User: The target is a sulfurtransferase of the TusA family from Candidatus Acidulodesulfobacterales.

Target sequence: MAEEKDLENEKPDEILDVVGEVCPNTELMAEKKLSKMKVGQVLEVYTDHEAAIENSFPSMLNKLKYPYYVIKTGPRKYTLKIRKTS

Starting antibody Fv, numbered sequentially along each chain: VH: EVQLVESGGGLVKPGGSLRLSCAASGFTFSSAEMNWVRQAPGKGLEWVGRIGSKSSGSPTDYAAPVKGRFTISRDDSKNTLYLQMNSLKSEDTAVYYCTTLLYDTDGLRAKDYWGQGTLVTVSS VL: QSVLTQPPSVSGAPGQRVTISCTGSSSNIEAYDVVYWYQQLPGTAPKLIIYGDNRRLSGVPDRFSASKSGPSASLAITGLQAEDEADYYCQSYDESLDDEAVFGTGTKVTVL

This is the structural model for those sequences.
């Protein structure tokens, strides 16, 4: 919980822009990016795909047990912060 | 280099119609949400409407004063955003801007882009 | 039509701090995670300078900061400089209006 709160304002180590993508590309591209990152690093993801935010990202990240935080920056505008913990 | 260029403004009588164009270049147009914002002379900013990305189905939303009179569309093959304005009123007199917000153009930050604006004058 | 209320003007001497309030409601500022702030220099198109608390756009110095609390937001400019003299607008969305974008009334910043 404290780690999730820290994610909101934490400077990311990597960025992924998947605006305009749909499932499964949104979460697959993020998973691929995360696999190449170092443990402890933060990925910041941009998406306009609500189904990815509601379902695909939570499903993948909960299975990986990676903490994450979602910022809704507007209608169909989301910023997702992910910490790679393993 | 990202550019947005509006055209099609001019003088029109009340009840008339006008179509504005916004030519886009330097980014993946079909992935971007595009917005129209207007500013009456000497006044503040007013949001007109938006159109979402192609993959979202290009959904449109409009401000209440223009609903039913204005139509936003996009031609992704031509990288062009449109605003069709019908039943024009004197209250529609303004500079009209097309604008978009893009991510990650400078690493860790977003950047917005605006055209130069095109003046629409509705007067009898 | 929904609008966010800002003071018409604020002023400060060079080097001072000024703040610009933006007052909305439970259906707009309070309902969304971020507020957007635009600067408009005379005779030019507006330019987004910051959204959220610290998400500054490219080229915007860290003397610009923002915050929101409940239905209200604030932009702060520290180390005020002559080039900061401009009109400033806050922007949110309004869920009671099907997520229409709504701008503030605008604030002129004057550098004394």
């Amino acid at each position: 919980m404290a780690e999730e709160k820290d994610l909101e304002n934490e400077k990311p180590d990597e960025i992924l822009d998947v605006v305009g993508e749909v499932c499964p590309n949104t979460e697959l591209m993020a998973e691929k990016k995360l696999s190449k990152m170092k443990v402890g690093q933060v990925l910041e993801v941009y998406t306009d795909h609500e189904a990815a935010i509601e379902n695909s990202f939570p499903s993948m990240l909960n299975k990986l047990k990676y903490p994450y935080y979602v910022i809704k920056t507007g209608p169909r505008k989301y910023t997702l912060k992910i910490r790679k913990t393993s | 280099e990202v550019q947005l260029v509006e055209s099609g403004g001019g003088l029109v009588k009340p009840g008339g119609s006008l179509r504005l164009s916004c030519a886009a270049s330097g980014f993946t147009f079909s992935s971007a949400e595009m917005n129209w914002v207007r500013q009456a002379p000497g006044k503040g900013l007013e949001w007109v409407g938006r159109i979402g990305s192609k993959s979202s189905g290009s959904p449109t939303d409009y401000a209440a004063p223009v609903k039913g009179r204005f139509t936003i569309s996009r031609d992704d093959s031509k990288n062009t955003l449109y605003l069709q304005m019908n039943s024009l009123k004197s209250e529609d007199t303004a500079v009209y801007y097309c604008t978009t917000l893009l991510y990650d153009t400078d690493g860790l930050r977003a950047k917005d882009y605006w055209g130069q604006g095109t003046l629409v004058t509705v007067s009898s | 039509q929904s609008v966010l209320t800002q003071p018409p003007s604020v002023s400060g001497a060079p080097g001072q701090r000024v703040t610009i309030s933006c007052t909305g409601s439970s259906s707009n500022i309070e309902a969304y995670d971020v507020v957007y702030w635009y600067q408009q220099l005379p005779g030019t198109a507006p330019k987004l300078i910051i959204y959220g608390d610290n998400r500054r756009l490219s080229g915007v110095p860290d003397r610009f900061s923002a915050s929101k609390s409940g239905p209200s937001a604030s932009l702060a400019i520290t180390g005020l400089q002559a080039e900061d003299e401009a009109d400033y607008y806050c922007q949110s969305y309004d869920e009671s209006l099907d997520d229409e974008a709504v701008f503030g009334t605008g604030t002129k910043v004057t550098v004394l």

Reply: Every structure and outcome here comes from a computer prediction, with no lab measurement behind it.

User: Heavy S31 grazes target V19 and G20. Light D33 and Y36 hydrogen-bond to the backbone of target K72 and T73, respectively. Would heavy S31T with light D33Q and Y36H help or hurt the interaction?

Reply: Hurt, badly, in the prediction. No reliable pose emerges, so contacts cannot explain the loss. The starting design remains the reference, which changes only when a variant beats it.

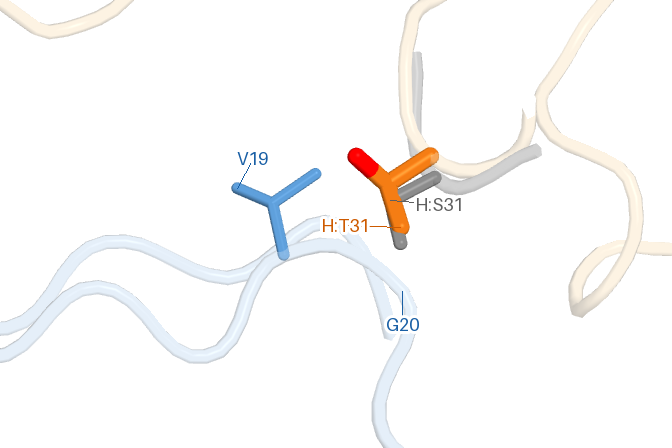
Heavy S31T beside target V19 and G20, with the old side chain gray, the new one orange and the target blue. The close-ups each come from a single predicted structure, whose polar contacts are dashed; some don't hold up in repeat predictions, and the text doesn't count them.

User: Heavy E33, in CDR-H1, forms a salt bridge with target K77. Say what heavy E33A with S31Q does to the interaction.

Reply: It is predicted to loosen. Heavy Q31 rests on target G20, but alanine cannot pair with K77. That lost charge pair may outweigh a new hydrogen bond from light Y36 to the lysine.

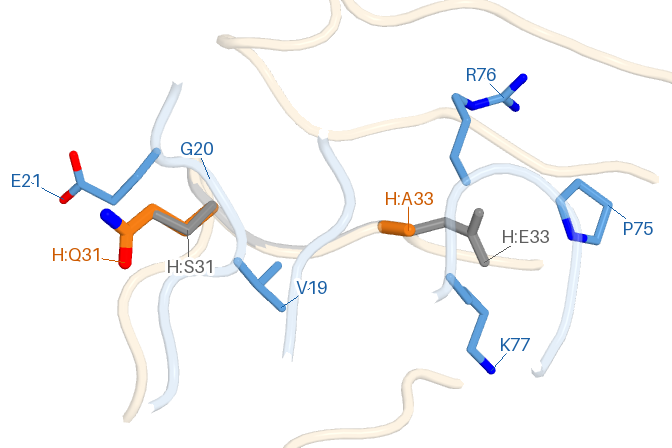
Heavy S31Q and E33A near target G20 and K77.

User: Heavy R50 lies against target P75, near the like charge of R76. Any binding penalty from heavy R50P with E33P?

Reply: Yes, a predicted penalty. Heavy P33 reaches target V19, while P50 loses contact. The salt bridges from heavy E33 to target K77 and heavy D61 to target R76 both vanish, probably outweighing any relief from repulsion.

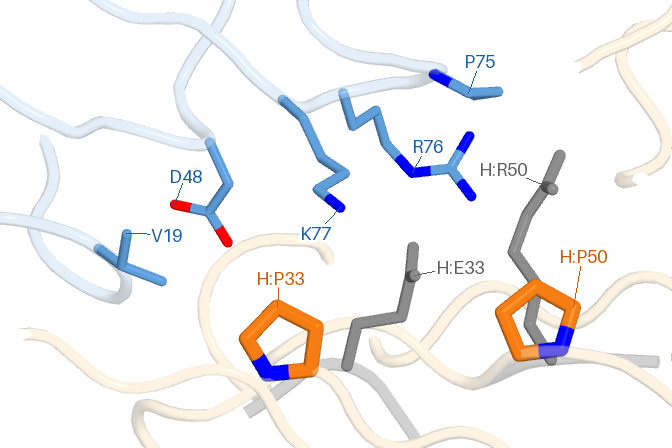
Heavy E33P and R50P near target V19, P75, R76 and K77.

User: Light D33 also touches target I71, and light R55 pairs with target E44, near K81. Will the target be bound less tightly after light D33P and R55I?

Reply: No, about equally tightly, by prediction. Proline sits against target I71 and K72, while isoleucine makes no lasting contact. The E44 salt bridge seems dispensable, at least in this combination. Neither substitution is kept.

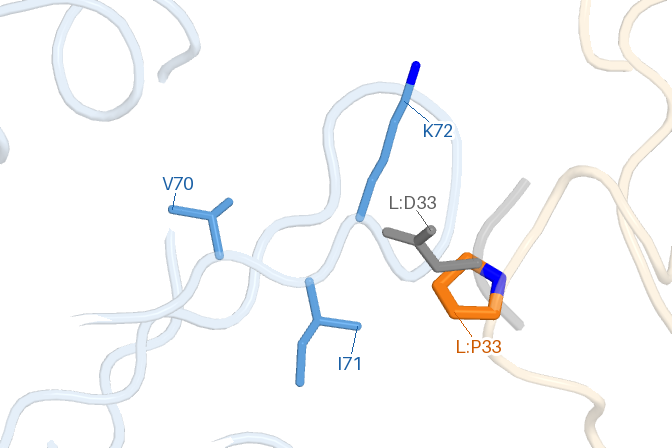
Light D33P beside target I71 and K72.

User: Light E95 and E100, in CDR-L3, have no stable target contact. Judge the light E95K and E100A variant: does binding drop?

Reply: No, predicted binding climbs, and this becomes the reference. Neither new residue contacts the target steadily either. Removing negative charge might suit this acid-rich target, but the contacts offer no explanation.

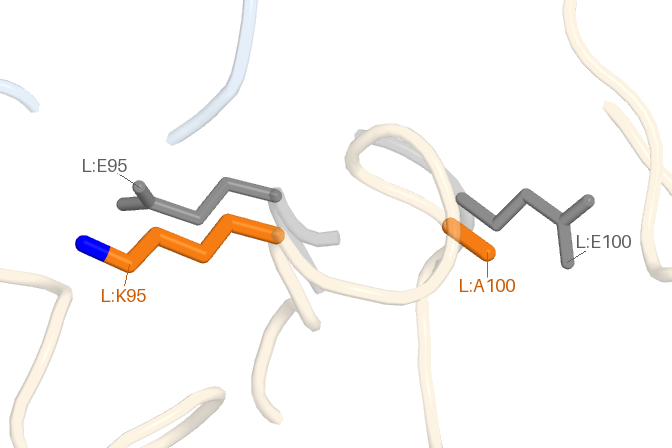
Light E95K and E100A, with no target residue close enough to draw.

User: In CDR-H3, heavy Y103 lies against target D17, V19 and Y46, and heavy T105 against I15. Would heavy Y103F with T105G help or hurt?

Reply: Hurt, severely, and the prediction finds no dependable pose. Losing the tyrosine hydroxyl or the threonine side chain could undermine this patch, but their effects cannot be separated.

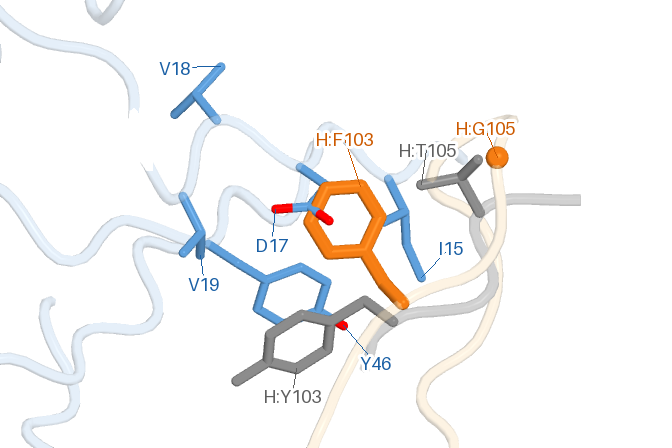
Heavy Y103F and T105G, overlaid on the earlier pose, near target I15, D17, V19 and Y46.

User: Heavy T105 touches target I15, light R55 pairs with target E44, and light A100 has no partner. Say what heavy T105S with light R55K and A100E does.

Reply: It greatly loosens the modelled interaction. Serine, lacking threonine's methyl, only skims target I15. Lysine trades the E44 salt bridge for a hydrogen bond to the target's E8 backbone, and the restored glutamate finds no partner.

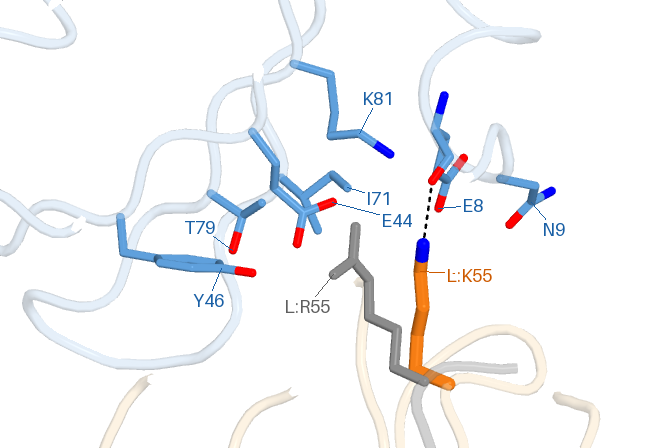
Light R55K near target E8, E44 and K81.

User: Heavy E33 pairs with target K77, light D33 bonds to the target's K72 backbone, and light R55 pairs with target E44. Any penalty from heavy E33R with light D33G and R55K?

Reply: Yes, a large predicted penalty, with no trustworthy pose. Arginine facing target K77 would turn attraction into repulsion, a plausible cause, though the other substitutions may contribute.

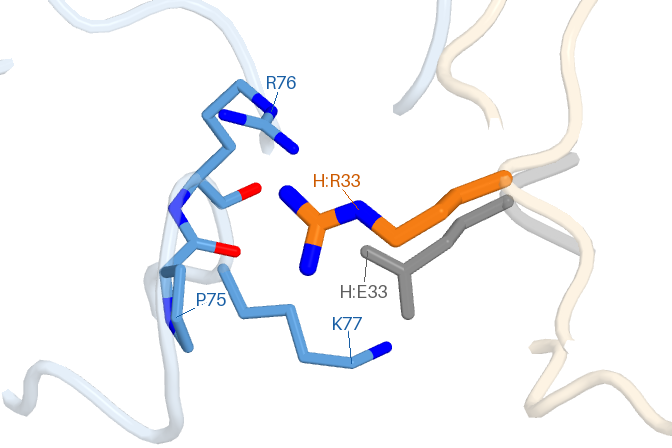
Heavy E33R, overlaid on the earlier pose, near target P75, R76 and K77.

User: Take those same salt bridges to target K77 and E44. Will the target be bound less tightly after heavy E33D and light R55E?

Reply: Yes, far less tightly, by prediction. The shorter aspartate still pairs with K77 but sits near target D48, a like charge. Light E55 loses contact, perhaps repelled by target E44. Either could be costly.

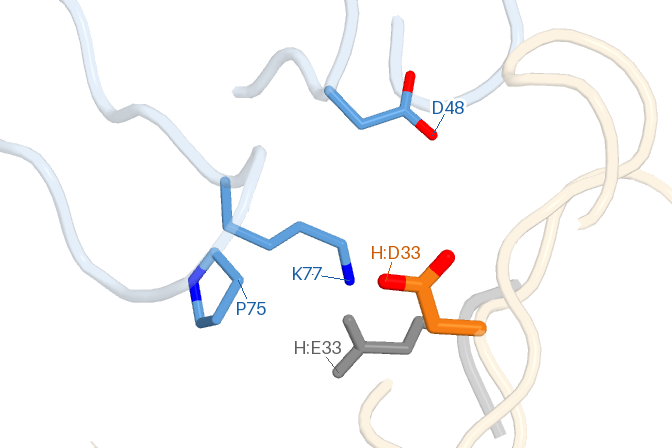
Heavy E33D near target D48 and K77.

User: Return to the contacts with target I15 and E44. Judge heavy T105S with light R55K, leaving light A100 in place: does binding drop?

Reply: Yes, predicted binding drops. Serine only brushes target I15, and lysine leaves E44 to graze E8. The loss is milder than with light A100E included, suggesting that alanine is preferable there even without a contact.

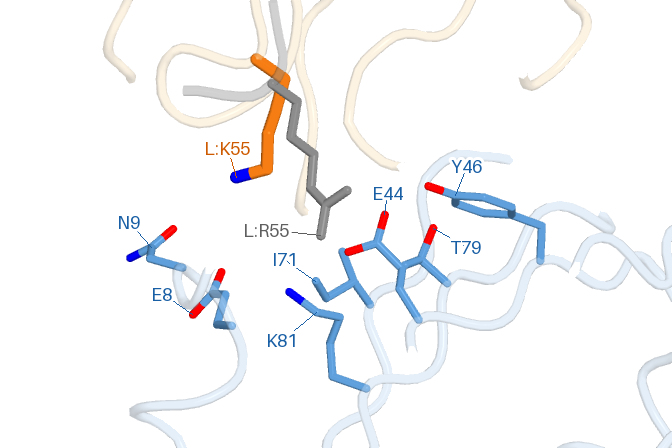
Light R55K near target E8 and E44.

User: Heavy S55 hydrogen-bonds to the target's G20 backbone, while light V34 and Y36 flank target T73. Would heavy S55K with light V34E and Y36L help or hurt?

Reply: Hurt, by a wide predicted margin. Lysine gains a salt bridge with target E21, and glutamate still touches T73. Leucine, however, loses the tyrosine's packing and backbone hydrogen bond at T73, which may matter more.

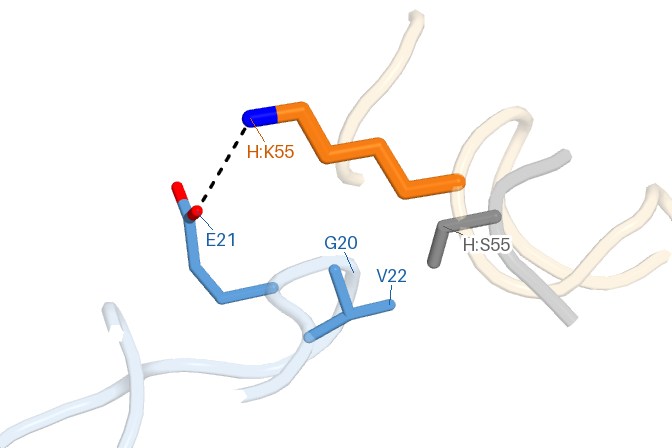
Heavy S55K beside target G20, E21 and V22.

User: Heavy L101 makes no lasting target contact, and light D33 bonds to the target's K72 backbone. Say what heavy L101S with light D33Q does.

Reply: It loosens the computed interaction. Glutamine keeps that bond and touches target I71, and serine has no partner. Heavy T105 slips off target I15, so the leucine may help support CDR-H3.

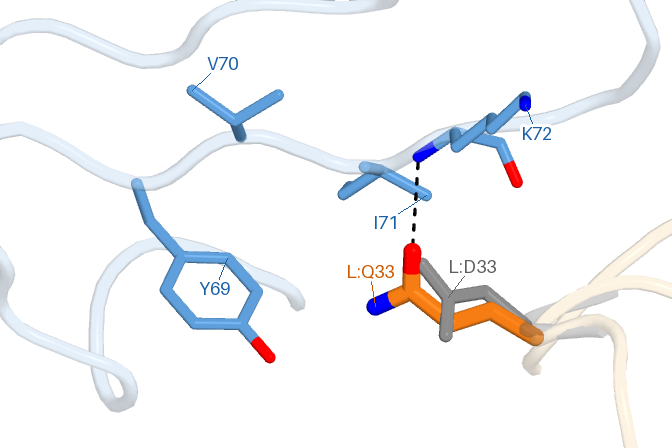
Light D33Q beside target I71 and K72.

User: In CDR-H2, heavy S55 bonds to target G20, and heavy S56 now just grazes target D48. Any penalty from heavy S55K with S56K?

Reply: Yes, a penalty is predicted. Heavy K55 pairs with target E21, and heavy K56 hydrogen-bonds to target H49. But heavy S53 loses its bond to target D48 and heavy P59 leaves target R76, suggesting that the long side chains displace the loop.

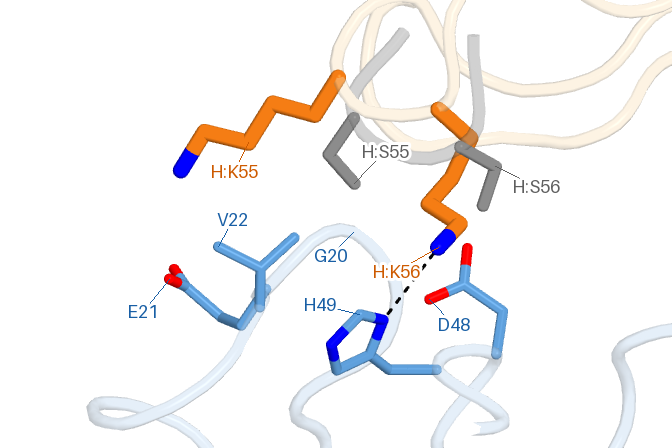
Heavy S55K and S56K near target E21, D48 and H49.

User: Heavy S55 sits against target G20, and heavy R109 brushes target I15. Will the target be bound less tightly after heavy S55G and R109G?

Reply: No, more tightly, by prediction, making this the new reference. Heavy G55 only skims target G20 and V22, G109 has no stable contact, and heavy T105 and L108 leave target I15. Contacts don't explain the gain; glycine may let the loops settle more comfortably.

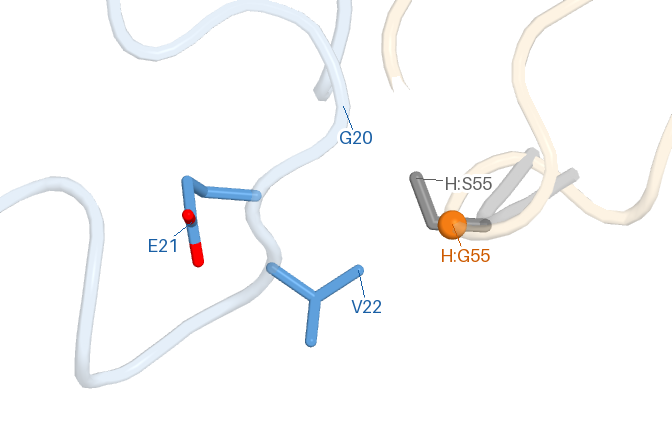
Heavy S55G beside target G20 and V22.

User: Heavy D104 lightly touches target I15 and D17, and light Y32 grazes target P75. Judge heavy D104I with light Y32T: does binding drop?

Reply: Yes, predicted binding drops steeply, leaving no credible pose. Such faint contacts don't account for it, though either residue might help shape its loop.

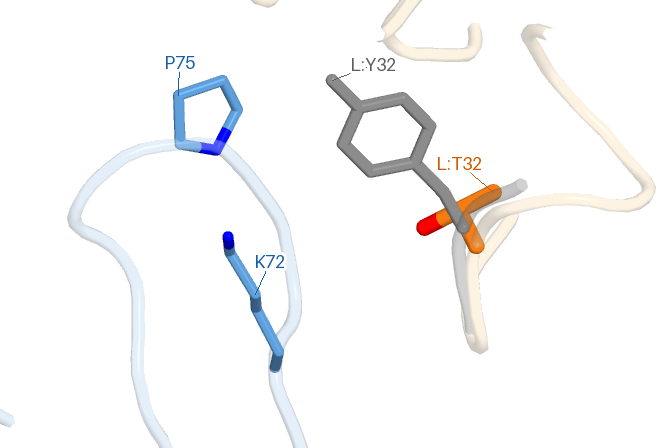
Light Y32T, overlaid on the earlier pose, near target K72 and P75.

User: Heavy G55 skims target G20 and V22, while heavy G107 and light K95 lack partners. Would heavy G55S and G107D with light K95S help or hurt?

Reply: Hurt, the prediction says. Heavy S55 regains its hydrogen bond to the target's G20 backbone, and the other two remain unpartnered. Lost glycine flexibility or a more negative charge could be responsible.

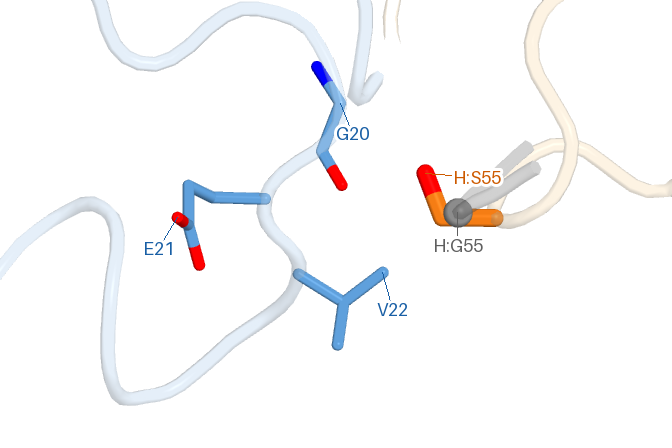
Heavy G55S beside target G20.

User: Heavy S31 grazes target V19 and G20, heavy A110 has no partner, and light D33 now only brushes target K72. Say what heavy S31N and A110P with light D33N do.

Reply: They tighten the predicted interaction and join the reference. Heavy N31 rests on target G20 and heavy P110 on target Y46, while light N33 loses contact. Light Y51 also gains packing on target Y46 and a hydrogen bond to T73, and light Y32 reaches target G74. This closer fit plausibly explains the gain, though no single substitution can be credited.

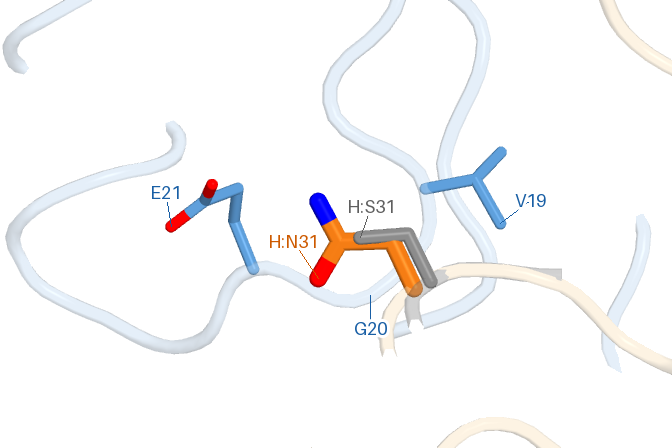
Heavy S31N beside target V19 and G20.

User: Light Y32 covers target G74 and P75, and light Y51, in the framework, meets target Y46 and T73. Any penalty from light Y32D with Y51K?

Reply: Yes, a predicted penalty, and the pose changes. Lysine pairs with target E50 and E54 and hydrogen-bonds to Y78, while aspartate grazes target H49. These charge pairs apparently cannot replace the aromatic packing.

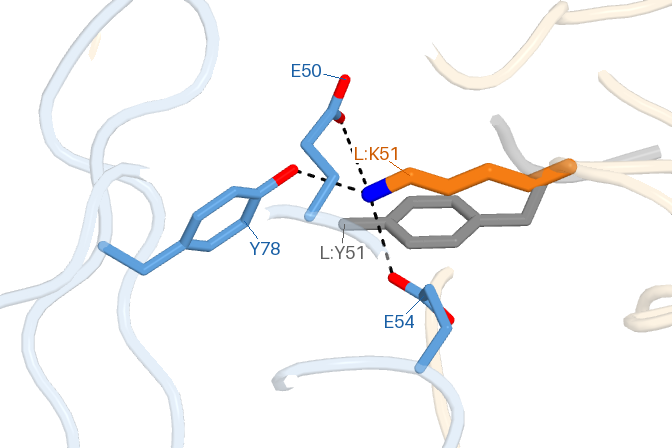
Light Y51K near target E50, E54 and Y78, with the old binder overlaid on the new pose.

User: Which design is best overall, and what does this target want?

Reply: The best carries heavy S31N, S55G, R109G and A110P with light D33N, E95K and E100A. It is predicted to bind far better than the start, with a confidently modelled interface.

Its sequence: VH: EVQLVESGGGLVKPGGSLRLSCAASGFTFSNAEMNWVRQAPGKGLEWVGRIGSKGSGSPTDYAAPVKGRFTISRDDSKNTLYLQMNSLKSEDTAVYYCTTLLYDTDGLGPKDYWGQGTLVTVSS VL: QSVLTQPPSVSGAPGQRVTISCTGSSSNIEAYNVVYWYQQLPGTAPKLIIYGDNRRLSGVPDRFSASKSGPSASLAITGLQAEDEADYYCQSYDKSLDDAAVFGTGTKVTVL

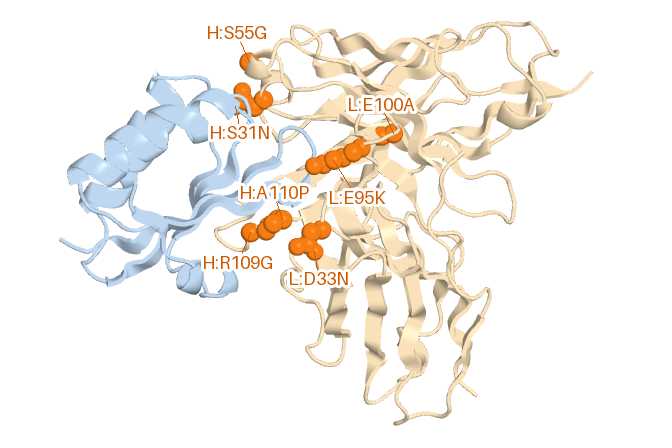
The final complex, with the target pale blue, the binder pale orange and side chains that differ from the start as orange spheres.

The predictions favor acidic partners for the target's basic loop: heavy E33 for K77 and heavy D61 for R76. They favor tyrosines on the neighboring surface: heavy Y103 over target D17, V19 and Y46, light Y36 and Y51 at target T73, and light Y32 and Y93 over target G74 and P75. Compact side chains fill in, with heavy P110 on target Y46, heavy N31 on target G20, and heavy S53 hydrogen-bonding to target D48.

Most substitutions were tested in groups, so individual preferences are tentative. The predictions lean toward glycine at heavy 55 and 109 and away from acids at light 95 and 100. They disfavor replacing heavy E33 or the contacting tyrosines, putting lysines at heavy 55 and 56, and giving up existing packing for a new salt bridge.